Biochemist: The target is large ribosomal subunit protein bL12: MEGMVKIIEQMSVLELSELVKVLEDRFGVSAAPAVAAVAAAGAPGAGAGAEEEKSVFDVILTDIGPKKINVIKEVRALTSLGLKEAKDLVEAAPKEVKTELPKEEAEKMKKQLEAAGAKVELK

The starting minibinder is: SYKEPMQVALLDVLTRKSNRDVAAIRREAAAGSGMSAAEAARRVRETERAYSDIFDRFFFIIDSLPDNQ

A model of the two together, with the target as the first chain:
Amino acid sequence: MEGMVKIIEQMSVLELSELVKVLEDRFGVSAAPAVAAVAAAGAPGAGAGAEEEKSVFDVILTDIGPKKINVIKEVRALTSLGLKEAKDLVEAAPKEVKTELPKEEAEKMKKQLEAAGAKVELK
Amino acid sequence: SYKEPMQVALLDVLTRKSNRDVAAIRREAAAGSGMSAAEAARRVRETERAYSDIFDRFFFIIDSLPDNQ
């Protein structure tokens, strides 16, 4: 494993693309997007629009942007999810990443996810 | 399972490579290479999408391997 990672680190993006193509052919597989059926968030917009100072916030990943792998890495670090679960969450966007966070933690998480290229809302 | 540690290592290396390649494009644009801001942004997005595609394909390949125990 360590030898393989080192080889990958030294390869160009073009060489990596060719490698994955060869591996897909060798193993008789191809990447197919699995559409995860995410239960519709039953979040009716029951918010009365009253502007109250909230003590806790939900962090919503609204758009993952062009840097999906960076967003997956950040979600995994921020949520302690396993890699598959973090990948599924990111691919299911819009999706709640964390709920009921103190304002400061929610803003920090939002900034970290935005730095990775995602769009995030606090609710 | 051996699959997740392998996929995590792959995520780490591809993220570092993507960030490195993007930084190189931006340095080239800043150095007055004749590359417009729009062209630099386009190349950055293409690079980022390429690494995301590579990760998805590697992830799937590893996930499809038999579970040896």

Structural biologist: All structures and binding effects here are computed rather than measured, so they may be mistaken.

Biochemist: What happens with T to Y at binder position 15, together with D to W at 56?

Structural biologist: The pair is predicted to weaken binding greatly, leaving no reliable pose. In the binder, T15 on helix 1 only grazes the target, while D56 on helix 2 forms salt bridges with target K68 and K87. Tryptophan cannot replace those, though either swap could be responsible.

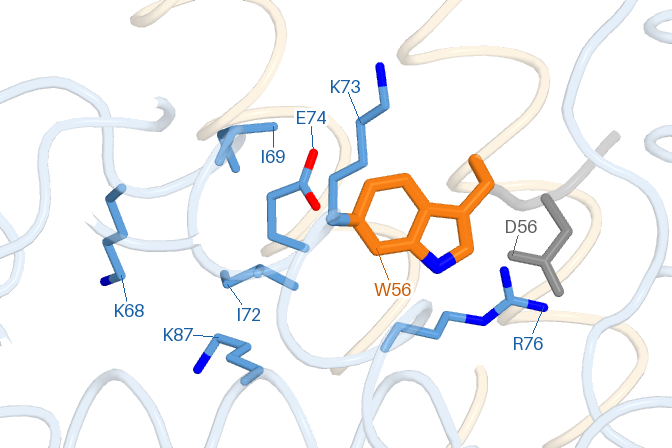
D to W at position 56 near target K68 and K87, with the old side chain gray, the new one orange and target residues blue. Here and below, any dashes link polar atoms that lie close in one sampled model; the description keeps to bonds found in a majority of the models.

Biochemist: And R to Q at position 57?

Structural biologist: This is predicted to strengthen binding. On helix 2, glutamine keeps arginine's packing against target V20 and A31 but gives up a salt bridge to E24. The contacts don't explain the gain. This mutant becomes the template, the design that further swaps build on.

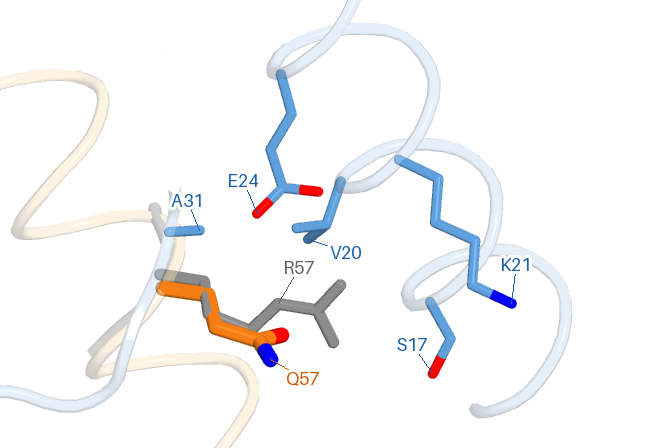
R to Q at position 57, with target V20, E24 and A31.

Biochemist: What about D to L at position 56?

Structural biologist: The complex is predicted to be severely destabilized, and the binder finds no dependable placement. Leucine is similar in size but uncharged, so pairing with the target's lysines probably matters, despite the like charge of target E91 nearby.

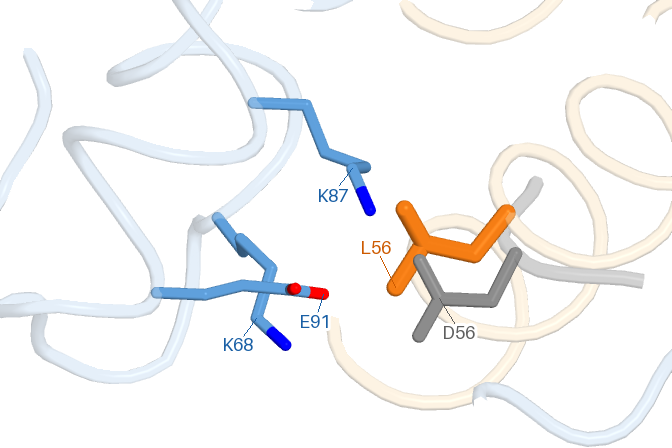
D to L at position 56, with target K68, K87 and E91.

Biochemist: How does L to Y at position 11 fare?

Structural biologist: It is predicted to weaken binding sharply, with no trustworthy pose. This helix 1 leucine rests against target I69 and K73, where a longer, rigid ring may not fit.

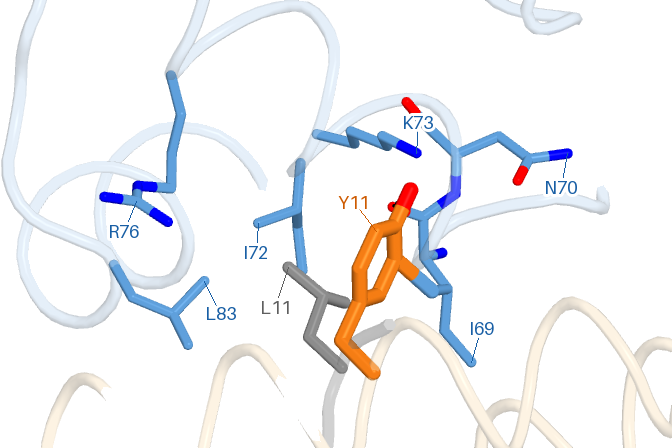
L to Y at position 11, with target I69 and K73.

Biochemist: And F to Y at position 58?

Structural biologist: That is predicted to destabilize the complex greatly, leaving its arrangement uncertain. On helix 2, the phenylalanine nestles against target L16, L19, V20 and L23. Tyrosine's hydroxyl would plausibly lack a hydrogen-bond partner in such greasy surroundings.

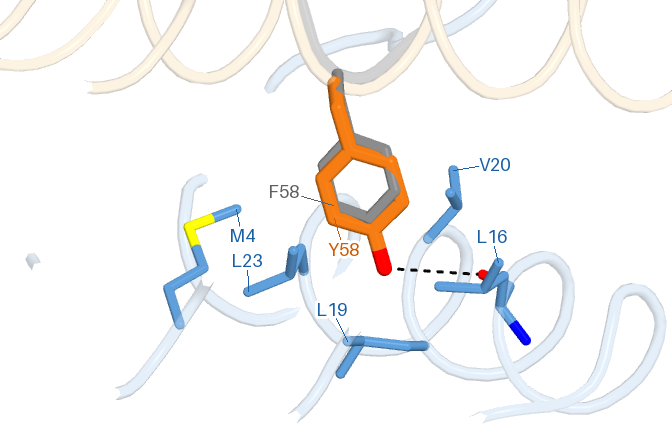
F to Y at position 58, with target L16, L19, V20 and L23.

Biochemist: What does E to I at position 4 do?

Structural biologist: Binding is predicted to weaken drastically, and no convincing pose emerges. Early in helix 1, the glutamate lies against target L83 and hydrogen-bonds to its backbone. Isoleucine's side chain cannot make that bond, which may explain the loss.

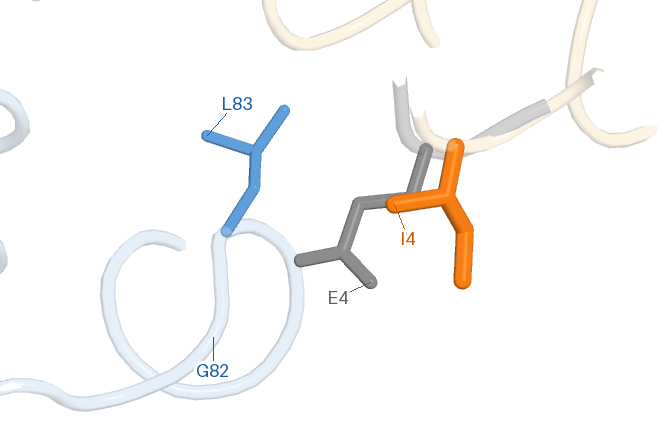
E to I at position 4, with target G82 and L83.

Biochemist: Suppose we combine L to N at position 11 with D to E at 56?

Structural biologist: Together they are predicted to destabilize the complex severely, with no credible docking. Asparagine puts a polar group where leucine meets target I69, and glutamate keeps the charge but extends its reach. Either could disturb the fit.

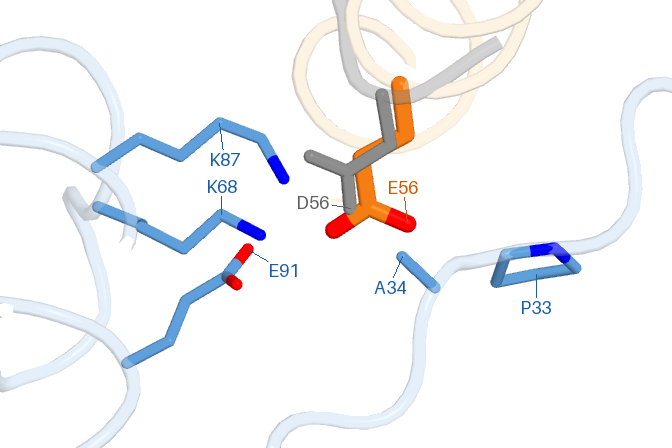
D to E at position 56, laid onto the template's pose, with target K68, K87 and E91.

Biochemist: And D to H at position 56, with L to Q at 65?

Structural biologist: This mutant is predicted to weaken binding. Histidine only brushes the target lysines that aspartate pairs with, and in the binder's tail loop, glutamine loses most of leucine's contact with target F27. A new salt bridge from binder D63 to target K84 apparently doesn't compensate. The template still carries only Q57.

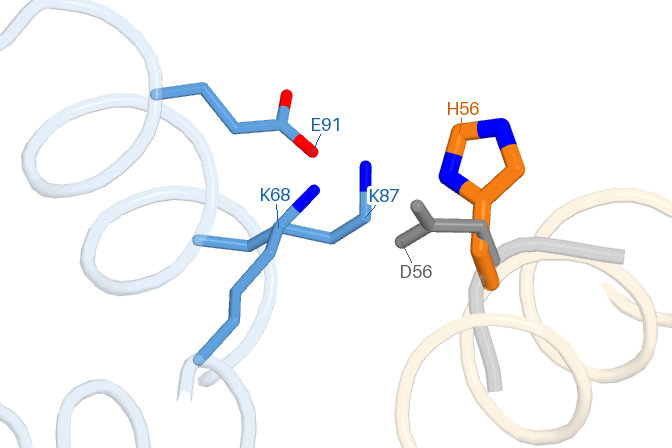
D to H at position 56, with target K68, K87 and E91.

Biochemist: What about F to R at position 60?

Structural biologist: Predicted binding is essentially unchanged. This helix 2 position trades packing on target S30 and A31 for a hydrogen bond to the backbone of A32, perhaps an even exchange. The template keeps phenylalanine.

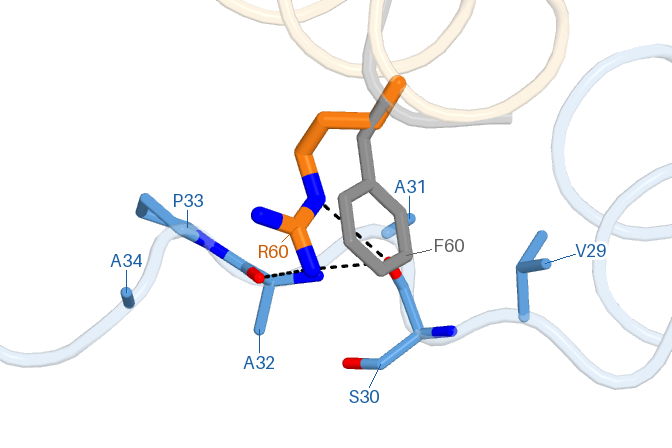
F to R at position 60, with target S30, A31 and A32.

Biochemist: And L to W at position 14?

Structural biologist: It is predicted to leave binding about the same. The helix 1 leucine hardly reaches the target, whereas tryptophan packs against target I8 and L16. That extra contact brings no clear benefit, so leucine stays.

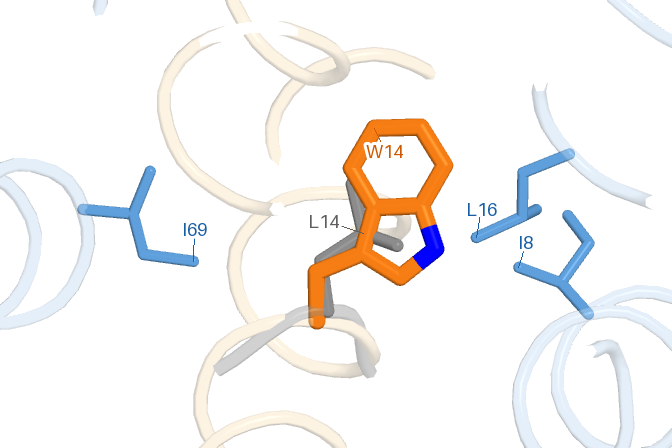
L to W at position 14, with target I8, L16 and I69.

Biochemist: How about R to Y at position 49, plus Q to H at 57?

Structural biologist: These are predicted to stabilize the complex. On helix 2, tyrosine meets target P66, where arginine has no lasting contact, and aromatic rings often sit well on proline. Histidine keeps the packing on target V20 and A31 and adds a hydrogen bond to E24. Either may help, and both enter the template.

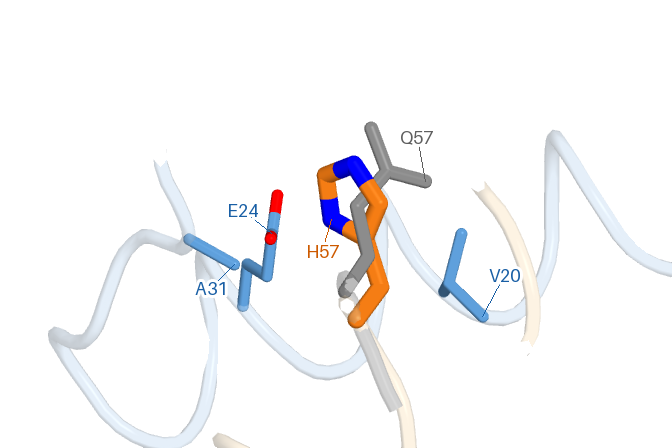
Q to H at position 57, with target V20, E24 and A31.

Biochemist: What of E to Q at position 48, with I to A at 54?

Structural biologist: Little change in binding is predicted. Both sit on helix 2. Glutamine packs on target P66 and K67 as glutamate does, suggesting the charge is dispensable. Alanine loses isoleucine's contact with target L16, while binder F58 gains one with target I8. Neither swap is kept.

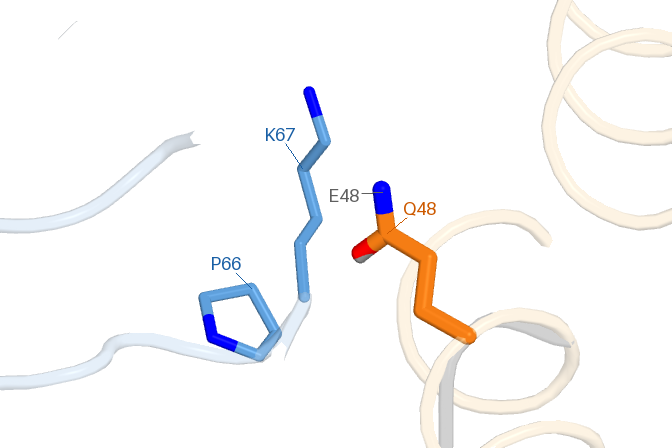
E to Q at position 48, with the old binder laid onto the new pose, beside target P66 and K67.

Biochemist: And L to I at position 14?

Structural biologist: That swap is predicted to weaken binding, so it is dropped. Both residues only skim the target, so contacts say little. Isoleucine branches close to the backbone, unlike leucine or tryptophan, and may suit this helix less well.

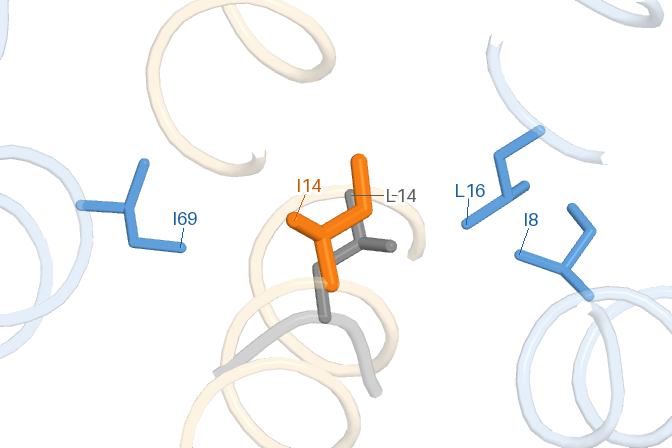
L to I at position 14, with target I8, L16 and I69.

Biochemist: What does S to N at position 52 do?

Structural biologist: It is predicted to strengthen binding. From helix 2, serine scarcely reaches the target, but asparagine hydrogen-bonds to the backbone of target P66, K68 and I69 and packs on K68. Its longer amide, both donor and acceptor, seems well matched to this turn from loop into helix. N52 joins the template.

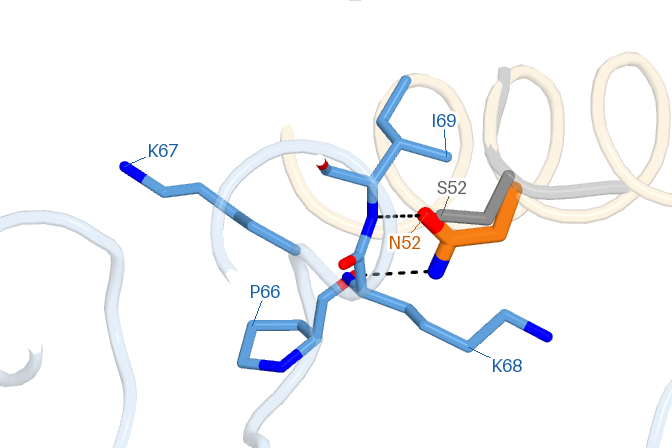
S to N at position 52, with target P66, K67, K68 and I69.

Biochemist: And V to Y at position 13, with T to V at 15?

Structural biologist: The complex is predicted to be stabilized, and the pose shifts. On helix 1, position 13 leaves target V5, I8 and E9 to pack on M11 and L19 and hydrogen-bond to the E15 backbone. Valine 15 keeps threonine's contacts with target I69, N70 and K73, offering a more hydrophobic surface. Binder M6 and A9 also gain contacts with target F27 and R26, respectively. Credit can't be divided, and the template takes both swaps.

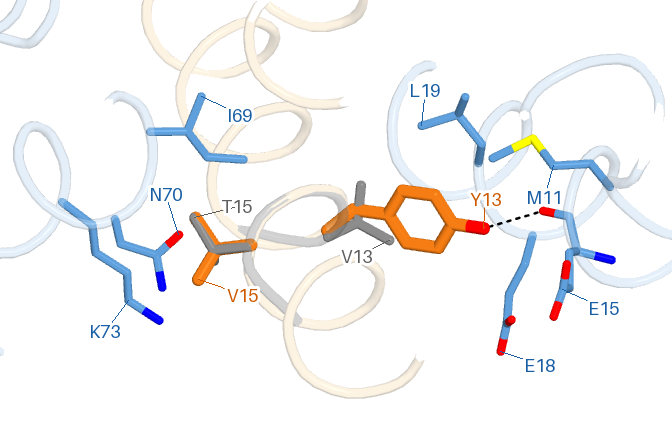
V to Y at position 13 and T to V at 15, with the old binder laid onto the new pose, beside target M11, E15, L19 and I69.

Biochemist: What about Y to R at position 13?

Structural biologist: Binding is predicted to hold roughly steady. The pose moves, and arginine replaces tyrosine's contacts with packing on target V5 and a salt bridge to E9. This part of the target seems to allow alternative arrangements. The template retains tyrosine.

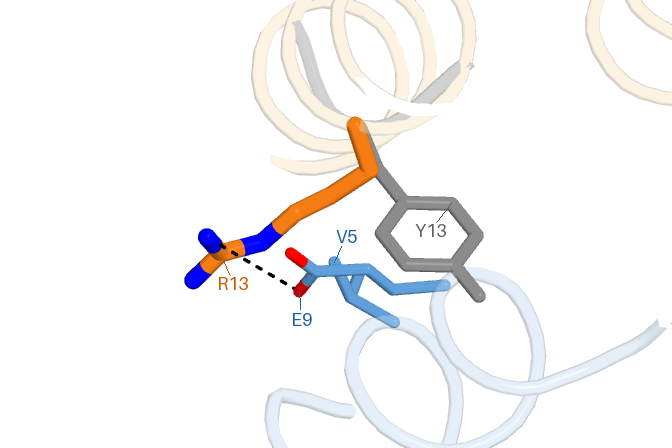
Y to R at position 13, with the old binder laid onto the new pose, beside target V5 and E9.

Biochemist: And Y to I at position 49, with I to K at 54?

Structural biologist: They are predicted to weaken binding greatly. Position 49 lets go of target P66, and 54 of target M4 and I7. The pose shifts, costing binder E4 its hold on target L83. A charge facing hydrophobic residues could be harmful, but so could losing the ring. Neither swap is kept.

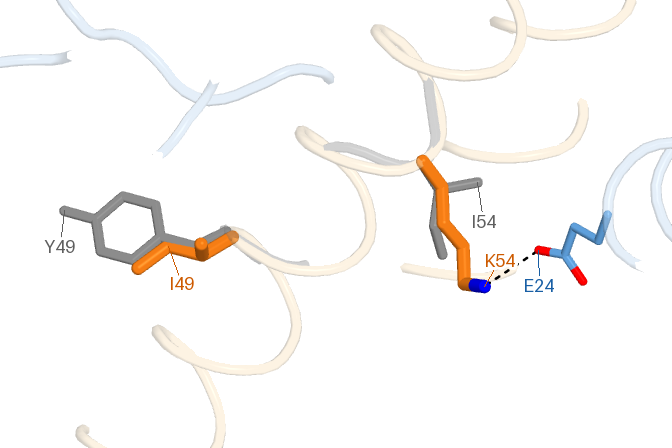
I to K at position 54 and Y to I at 49, with the old binder laid onto the new pose and target E24 drawn.

Biochemist: Which design comes out best?

Structural biologist: The one carrying Y13, V15, Y49, N52 and H57, which is predicted to bind far more strongly than the start: SYKEPMQVALLDYLVRKSNRDVAAIRREAAAGSGMSAAEAARRVRETEYAYNDIFDHFFFIIDSLPDNQ

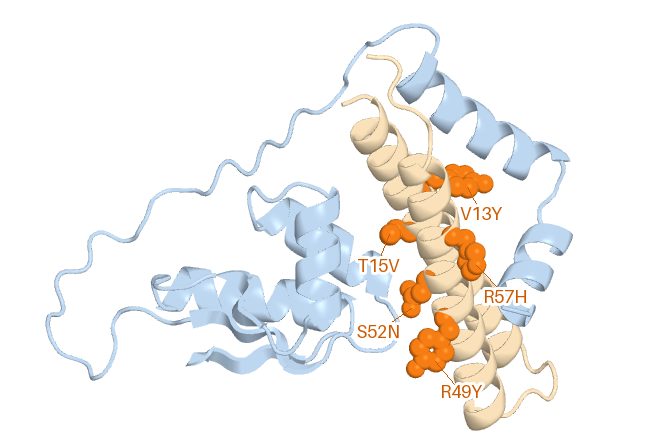
The final complex, with the target pale blue, the binder pale orange and side chains that differ from the start as orange spheres.

Biochemist: So what does this target want from a binder?

Structural biologist: The predictions favor precise polar anchors: binder E4 at the backbone of target L83, N52 at the backbone around target K68, and D56 paired with target K68 and K87. Around these they favor hydrophobic packing, with binder L11 and V15 on target I69, F55 and F59 on target L83, and Y49 on target P66, though only L11 among them is changed on its own.

Positions 13 and 60 accept an aromatic residue or arginine. Position 57 favors glutamine over arginine, and histidine is accepted, although in the final pose it meets target M4 instead of E24. Phenylalanine is preferred at 58, even though its early contacts don't persist.

The predictions argue against tyrosine at 11 or 58, isoleucine at 14, and hydrophobic replacements for E4 or D56. Lysine at 54 is also suspect, though it appears only alongside another swap.